# Mutating a nanobody against FliT

The surface in question is a stretch of helices on the flagellar protein FliT from Limnohabitans, where nonpolar side chains lie among charged ones. The binder is a nanobody of 116 residues.

Target sequence: MPSQLIDYYRAIETTSSSMLESAKLGAWEAVIQSEGACAILISQLRHHSQNHALSIEDRHEKRRIMLQILRNDAQIRIMMDPWLEDLEKVMHGGNLVLN

Starting nanobody: QVQLVESGGGLVQPGGRLRLSCAASGFTSRPTAMQWYRQSPGTERELVAAIYLRFGLIDYGDSVKGRFTISRDNAKTTVYLEMNSLKPEDTATYYCSAVYRNDYYWGRGTQVTVSS

Computed backbone of the complex, before any changes:
Amino acid sequence: MPSQLIDYYRAIETTSSSMLESAKLGAWEAVIQSEGACAILISQLRHHSQNHALSIEDRHEKRRIMLQILRNDAQIRIMMDPWLEDLEKVMHGGNLVLN
Amino acid sequence: QVQLVESGGGLVQPGGRLRLSCAASGFTSRPTAMQWYRQSPGTERELVAAIYLRFGLIDYGDSVKGRFTISRDNAKTTVYLEMNSLKPEDTATYYCSAVYRNDYYWGRGTQVTVSS
Repeated sequence: MPSQLIDYYRAIETTSSSMLESAKLGAWEAVIQSEGACAILISQLRHHSQNHALSIEDRHEKRRIMLQILRNDAQIRIMMDPWLEDLEKVMHGGNLVLN
Repeated sequence: QVQLVESGGGLVQPGGRLRLSCAASGFTSRPTAMQWYRQSPGTERELVAAIYLRFGLIDYGDSVKGRFTISRDNAKTTVYLEMNSLKPEDTATYYCSAVYRNDYYWGRGTQVTVSS
């Protein structure tokens, strides 16, 4: 069990990264299990943080972690929402626009 | 059409309170995050508060932590910024932002002025 406030953020990042890897493999049951694990960690984080503050150094790490979780979630949602992948191919006036 | 509409800005005395709202519409699915940024003339935009909607994780800028609170409407993509103990340094245009598929969407901003 995490003992410092920052350790909860680290655990959530690890679980978020595992969830992304599961999504890449199409292992959707594992994705659901990882989401449940994240929910538990977030509940514990909220409880633990009510009377605690992160150090300045730990606030920087928290910000990095939250950005990584954001990036992971964006990729997972693209994999879970196939119609968005189809819309990424842009057709304008009969021309395919390539980068 | 994606739209972010901020409201609640105004003129307030030091030590005062304001509550900003940001109503988001036109998203086909829930954004990943909703955020408040602010900018004073001659400065870069700075993060004020963020809420990561999937997990409900919250982050604040260092200068506002303990004074400002971000929250969301349970049923909608509306976020609020409760601003307490306002200081002249908080004077800025406050922008709502939504993060969706690696893109940032921005509102037009609402002015907050803290002056005697």

All structures and binding effects here are computed, and none has been measured. Numbering runs sequentially along each chain rather than following an antibody scheme. Every mutation is made in the nanobody, mostly in its CDR loops, and each trial is compared with the running best. At first that is the starting design, which the model cannot place on FliT with confidence.

## Trial 1: R to F at position 54

R54, in CDR2, has no dependable contacts. What does trading its charge for an aromatic ring do?

Computed binding goes down, and the mutation is dropped. The variant has no reliable pose either, so contacts cannot say why.

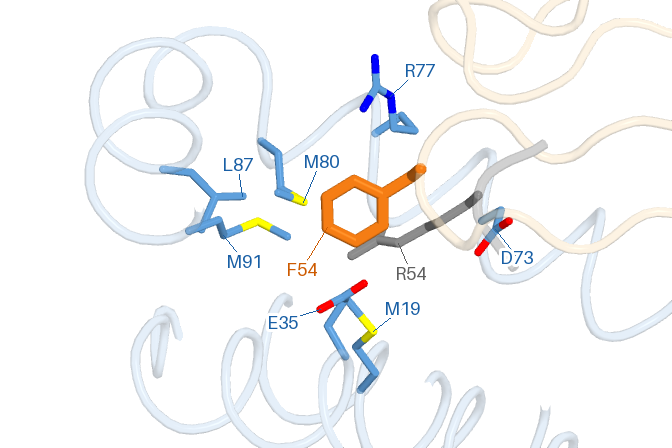
R to F at position 54 near target E35, D73 and R77, with the old side chain gray, the new one orange and target residues blue. In every panel, a dashed line is a polar contact in that particular model; the text follows the consensus of the predictions, so the two can differ.

## Trial 2: S to L at position 29, Y to W at position 100

Neither S29 in CDR1 nor Y100 in CDR3 has a known partner. Does more nonpolar bulk make a difference?

Computed binding stays about level. The placement remains uncertain, and neither mutation is kept.

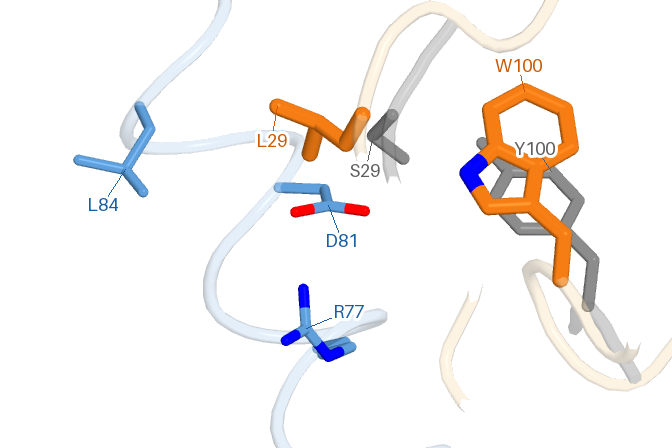
S to L at position 29 and Y to W at position 100, with target R77, D81 and L84.

## Trial 3: G to F at position 56

G56, in CDR2, has no established contact. What happens when it gains a large side chain?

The variant is less likely to bind, by the model, and is set aside. The loop may need glycine's flexibility, but there is no trustworthy pose to check.

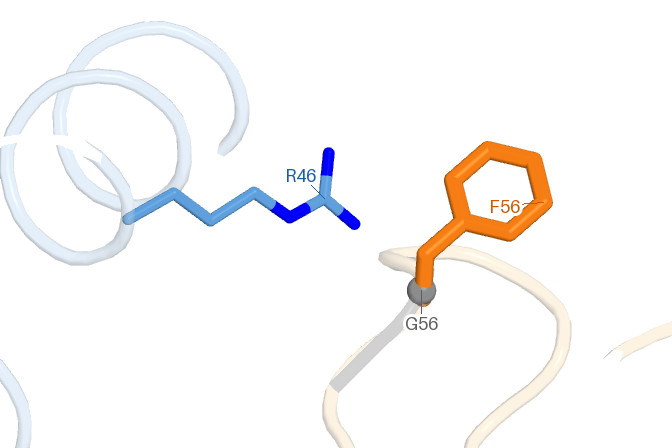
G to F at position 56, with target R46.

## Trial 4: R to W at position 54, L to F at position 57, I to V at position 58

These CDR2 residues also lack assigned partners. How does the loop take two new rings and a shorter side chain?

Computed binding falls, and all three are discarded. With the pose still unsettled, the cause is unclear.

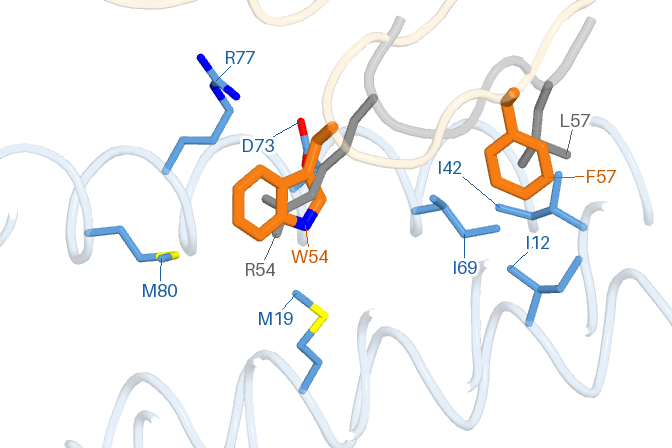
R to W at position 54 and L to F at position 57, with target residues including I12, I42 and R77.

## Trial 5: R to S at position 54, D to E at position 59, R to E at position 101

R54 and D59 in CDR2 and R101 in CDR3 have no dependable contacts. What comes of making the nanobody more negative?

By the model, it is less likely to bind. No firm pose emerges to explain this, and the starting design stays.

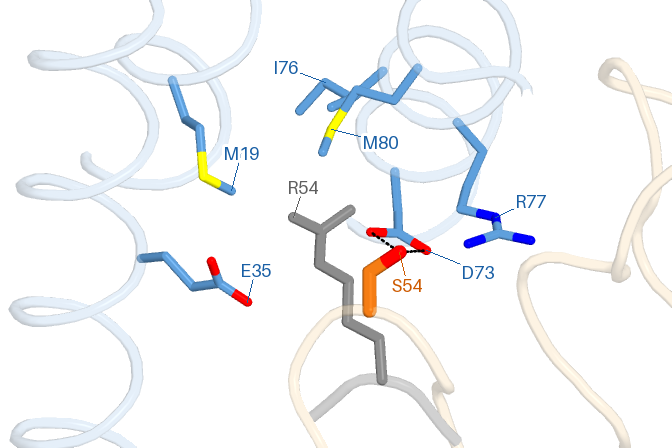
R to S at position 54, with target residues including E35, D73 and R77.

## Trial 6: Y to L at position 52, F to W at position 55

Y52 and F55, both in CDR2, have no known partners. What if one shrinks while the other grows?

Computed binding goes up sharply, and this becomes the running best. The nanobody now has a confident pose, with L52 against target M66, I69 and L70. W55 rests on target M19, C38, I42 and I69, while its backbone hydrogen-bonds to target R46. Burying this largely nonpolar patch probably drives the gain, though the two mutations cannot be credited separately.

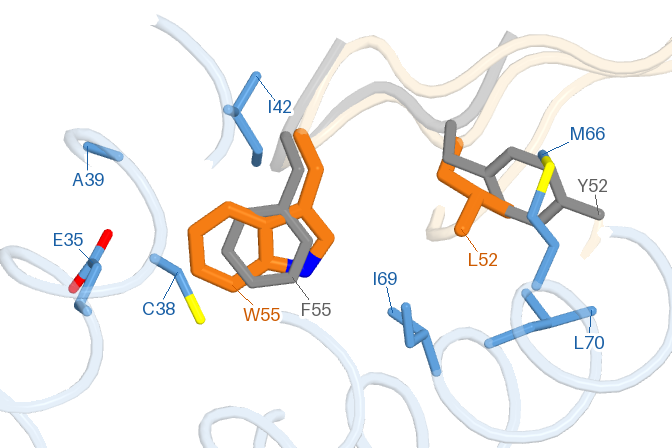
Y to L at position 52 and F to W at position 55, with target residues including I42, M66, I69 and L70.

## Trial 7: T to N at position 32

T32, in CDR1, lies against target L70 and D73. How does an amide fare there?

The modelled interface improves, and N32 is carried forward. It hydrogen-bonds to target D73, which suggests that the amide serves this carboxylate better than threonine's packing does.

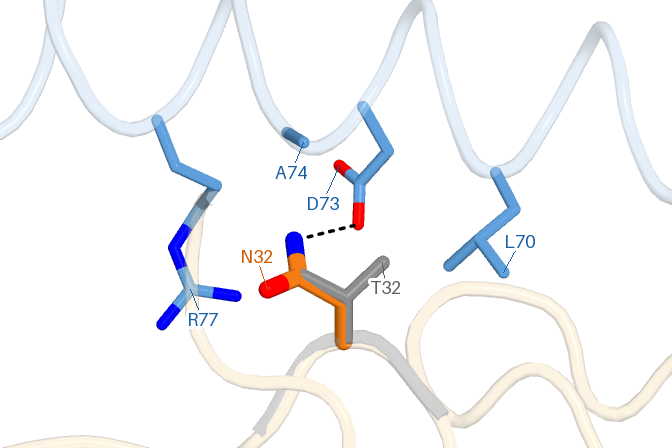
T to N at position 32, with target L70, D73, A74 and R77.

## Trial 8: S to M at position 29, N to K at position 32, Y to R at position 100

S29 hydrogen-bonds to target R77 and N32 to target D73, while Y100 only grazes target R77 and D81. What do three long side chains, two of them positive, do here?

Computed binding drops steeply, the pose becomes uncertain, and the trio is rejected. Disturbing two hydrogen bonds and adding positive charge near target R77 may both contribute.

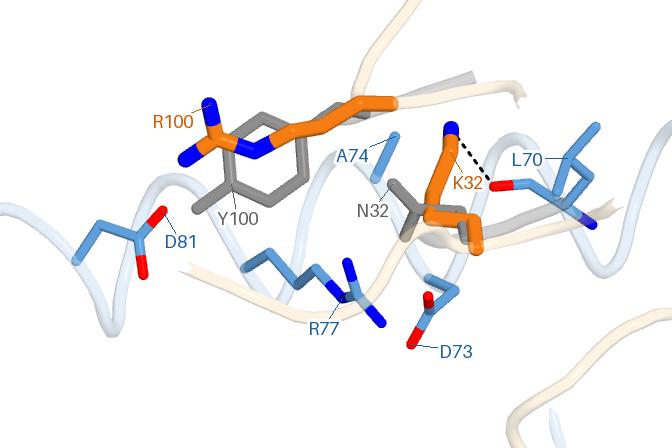
N to K at position 32 and Y to R at position 100, with target residues including D73, R77 and D81.

## Trial 9: R to F at position 54, W to Y at position 55

R54 forms salt bridges with target E35 and D73 but sits near the like charge of target R77. W55 covers the patch around target I42. How do F and Y compare?

The modelled interface is about as good, so the running best stands. F54 leans on target E35, and Y55 meets target I12, C38, I42, I69 and D73. Binder L57 gains target Y9, while binder S29 and R30 lose hydrogen bonds to target R77. New packing and reduced repulsion may offset the lost polar contacts.

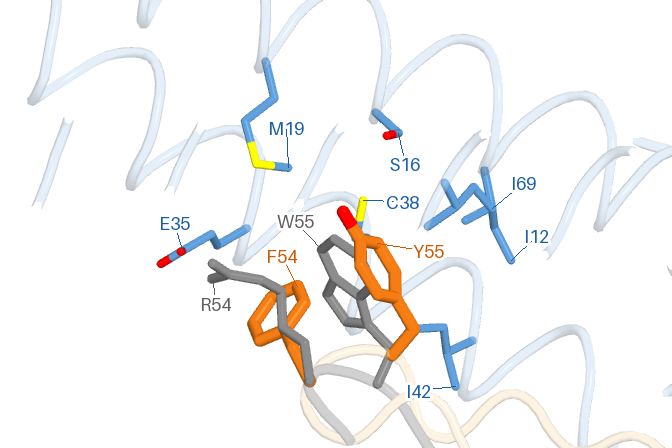
R to F at position 54 and W to Y at position 55, with target residues including E35, C38, I42 and I69.

## Trial 10: V to L at position 99

V99, in CDR3, touches target L70. What does one more carbon do?

The modelled interface deteriorates, so valine stays. L99 touches the same target residue, leaving the loss unexplained by contacts. The compact, branched valine may simply fit better.

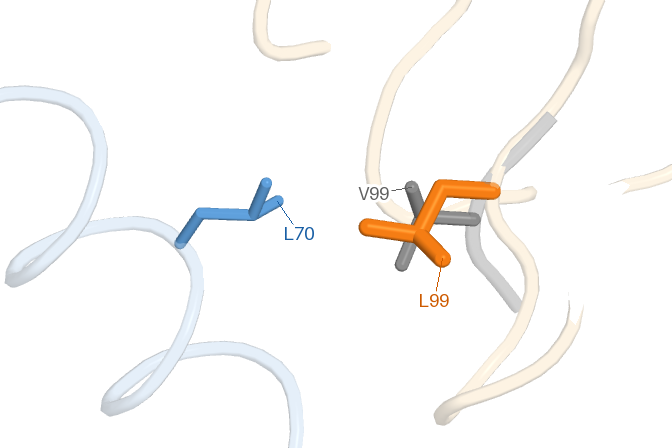
V to L at position 99, with target L70.

## Trial 11: R to K at position 30, W to F at position 55

R30, in CDR1, hydrogen-bonds through its backbone to target R77, despite their like charges. W55 sits on target M19, C38, I42 and I69. Do these conservative swaps matter?

Computed binding hardly moves, and neither is adopted. K30 keeps the backbone bond, and F55 keeps those four partners and adds target D73. Binder L57 reaches target I12, while binder R72 nears the like charge of target R46. A smaller ring seems able to cover this patch.

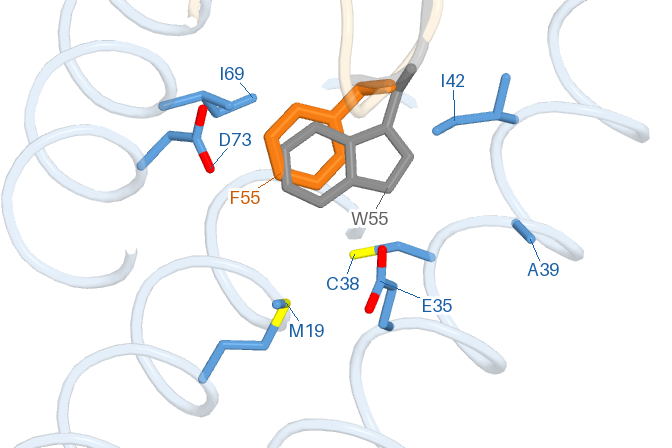
W to F at position 55, with target residues including M19, C38, I42 and I69.

## Trial 12: D to K at position 59, Y to Q at position 100, R to E at position 101

D59 forms salt bridges with target K62 and R63 and lies against target M66. Y100 brushes target R77 and D81, and R101 pairs with target D81 while resting on target I78. What follows when two charges are reversed?

The variant is far less likely to bind, by the model, and is dropped. It has no reliable pose. Both reversals would turn attraction into repulsion, a plausible cause, although no mutation is isolated.

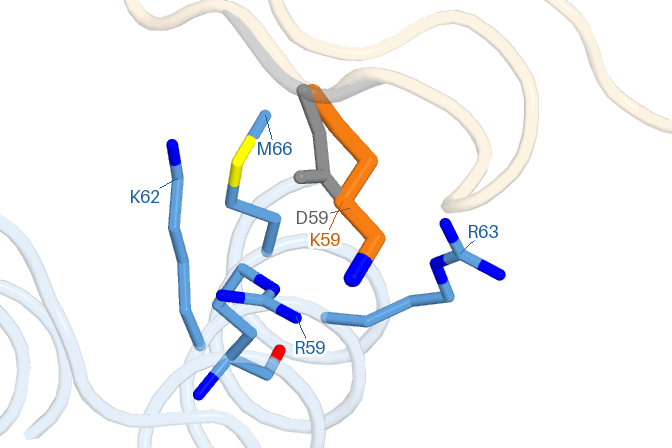
D to K at position 59, with the variant laid onto the earlier design's pose beside target R59, K62, R63 and M66.

## Trial 13: D to G at position 59

D59 again starts out paired with target K62 and R63. What if its side chain is removed?

Computed binding goes down a long way, and D59 stays. G59 makes only glancing contact with target M66. A new contact between binder N102 and target I78 apparently cannot make up for the lost salt bridges and packing.

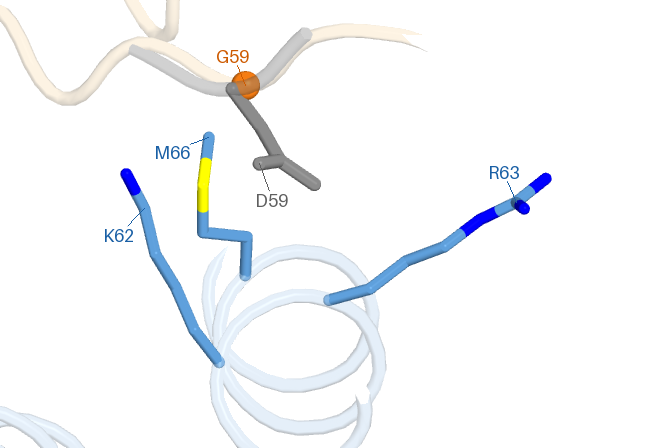
D to G at position 59, with target K62, R63 and M66.

## Trial 14: D to M at position 59

Besides its salt bridges, D59 presses against target K62 and M66. How does a long, neutral side chain do in its place?

The modelled interface deteriorates badly, and the mutation is rejected. M59 lies against target R63 and M66 but cannot form salt bridges. Together with the glycine result, this points to negative charge as what the position needs.

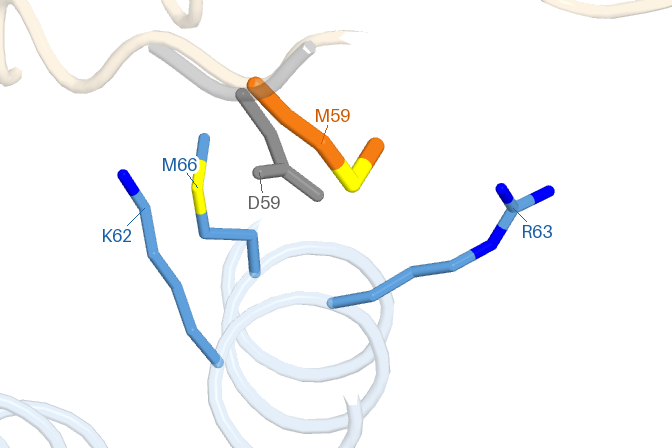
D to M at position 59, with target K62, R63 and M66.

## Trial 15: T to P at position 28, R to Y at position 54, W to Y at position 55

T28, in CDR1, has no lasting target contact. R54 pairs with target E35 and D73 near target R77, and W55 occupies the nonpolar patch. What do a proline and two tyrosines bring?

Computed binding goes up, and all three enter the running best. Y54 rests on target R77, Y55 on target I42, I69 and D73, and binder L57 gains target I12. P28 makes no lasting contact, and binder S29 and R30 lose their hydrogen bonds to target R77.

Relieving repulsion near target R77 may help, but cannot be the whole story, since F54 with Y55 gives no gain in trial 9. The hydroxyl of Y54 or a loop stiffened by P28 could make the difference.

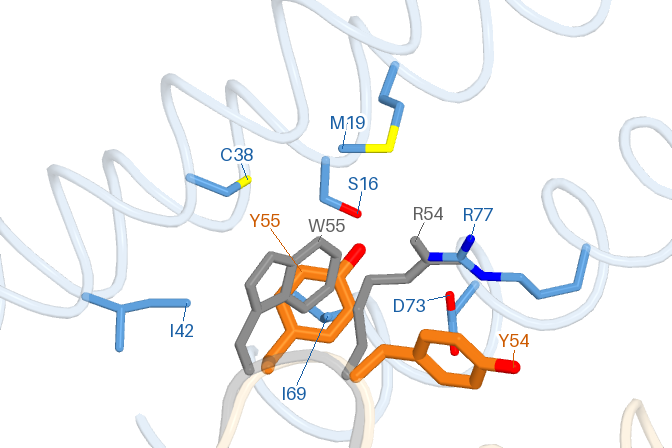
R to Y at position 54 and W to Y at position 55, with target residues including I42, I69, D73 and R77.

## Trial 16: N to T at position 32, Y to R at position 54, Y to F at position 55

N32 hydrogen-bonds to target D73, Y54 touches target R77, and Y55 covers target I42, I69 and D73. What happens when all three return to their starting identities?

Computed binding falls sharply, so the reversions are discarded. T32 touches target L70 and D73 without the hydrogen bond. R54 regains its salt bridges, and F55 meets target E35, C38, I42 and I69. Elsewhere, binder R101 loses its salt bridge to target D81, and binder A33 and L57 lose packing. These losses probably add up, with the one at position 32 echoing trial 7.

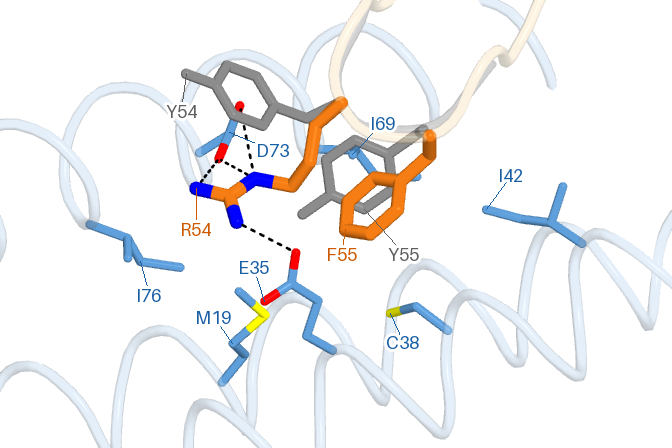
Y to R at position 54 and Y to F at position 55, with target residues including E35, I42, I69 and D73.

## Trial 17: Y to T at position 55, L to F at position 57, V to Y at position 99

Y55 lies on target I42, I69 and D73, L57 on target I12 and M66, and V99 on target L70. What comes of removing one ring and adding two elsewhere?

By the model, the variant is much less likely to bind, and it is not kept. T55 scarcely reaches target I42. F57 spreads over target Y9, I12, I42, L45 and M66, Y99 touches target L70 and A74, and binder R101 gains a salt bridge to target E85. These additions seem unable to replace the ring at position 55, and enlarging position 99 may also cost something, as in trial 10.

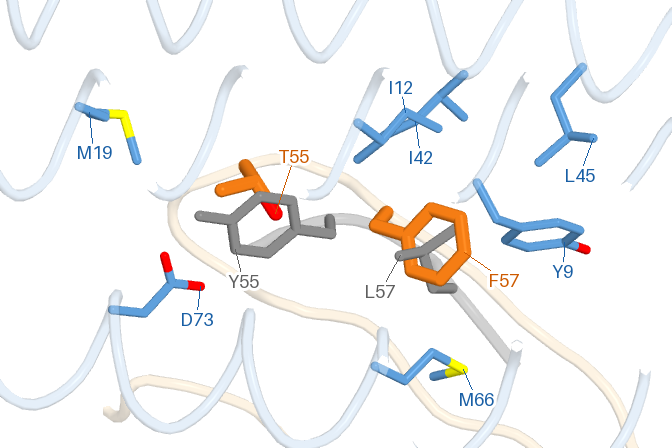
Y to T at position 55 and L to F at position 57, with target residues including Y9, I12, I42 and M66.

## What FliT wants from a binder

The best design overall comes from trial 15 and carries P28, N32, L52, Y54 and Y55. It has a confident pose and is far more likely to bind than the start, by the model.

Final nanobody: QVQLVESGGGLVQPGGRLRLSCAASGFPSRPNAMQWYRQSPGTERELVAAILLYYGLIDYGDSVKGRFTISRDNAKTTVYLEMNSLKPEDTATYYCSAVYRNDYYWGRGTQVTVSS

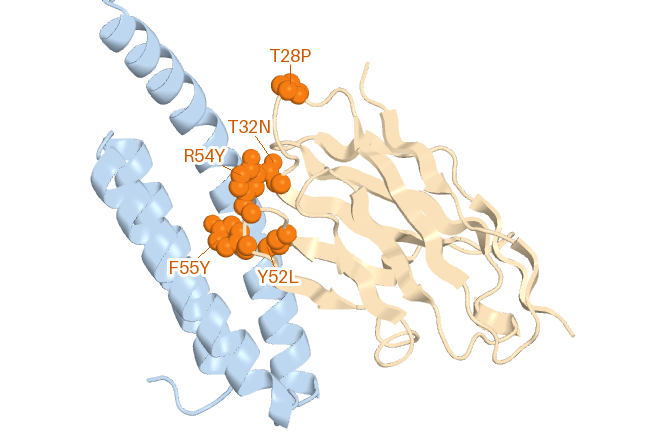
The whole final complex, with the target pale blue, the binder pale orange and side chains that differ from the start as orange spheres.

The predictions favor a nonpolar center, with binder L52, L57 and an aromatic ring at position 55 covering target I12, I42, M66, I69 and L70. W, F and Y all appear workable at position 55, depending on the accompanying mutations. Beside this center, they favor compact V99 against target L70.

Around the edge, the clearest predicted need is binder D59 facing target K62 and R63, followed by the amide of binder N32 at target D73. Binder R101 pairing with target D81 and binder Y54 resting on target R77 also belong to the favored interface, though neither is tested alone.

The predictions argue against neutralizing or reversing the charge at position 59 and against enlarging position 99. More tentatively, they disfavor losing the ring at position 55, reversing the charge at position 101, or adding positive charge near target R77.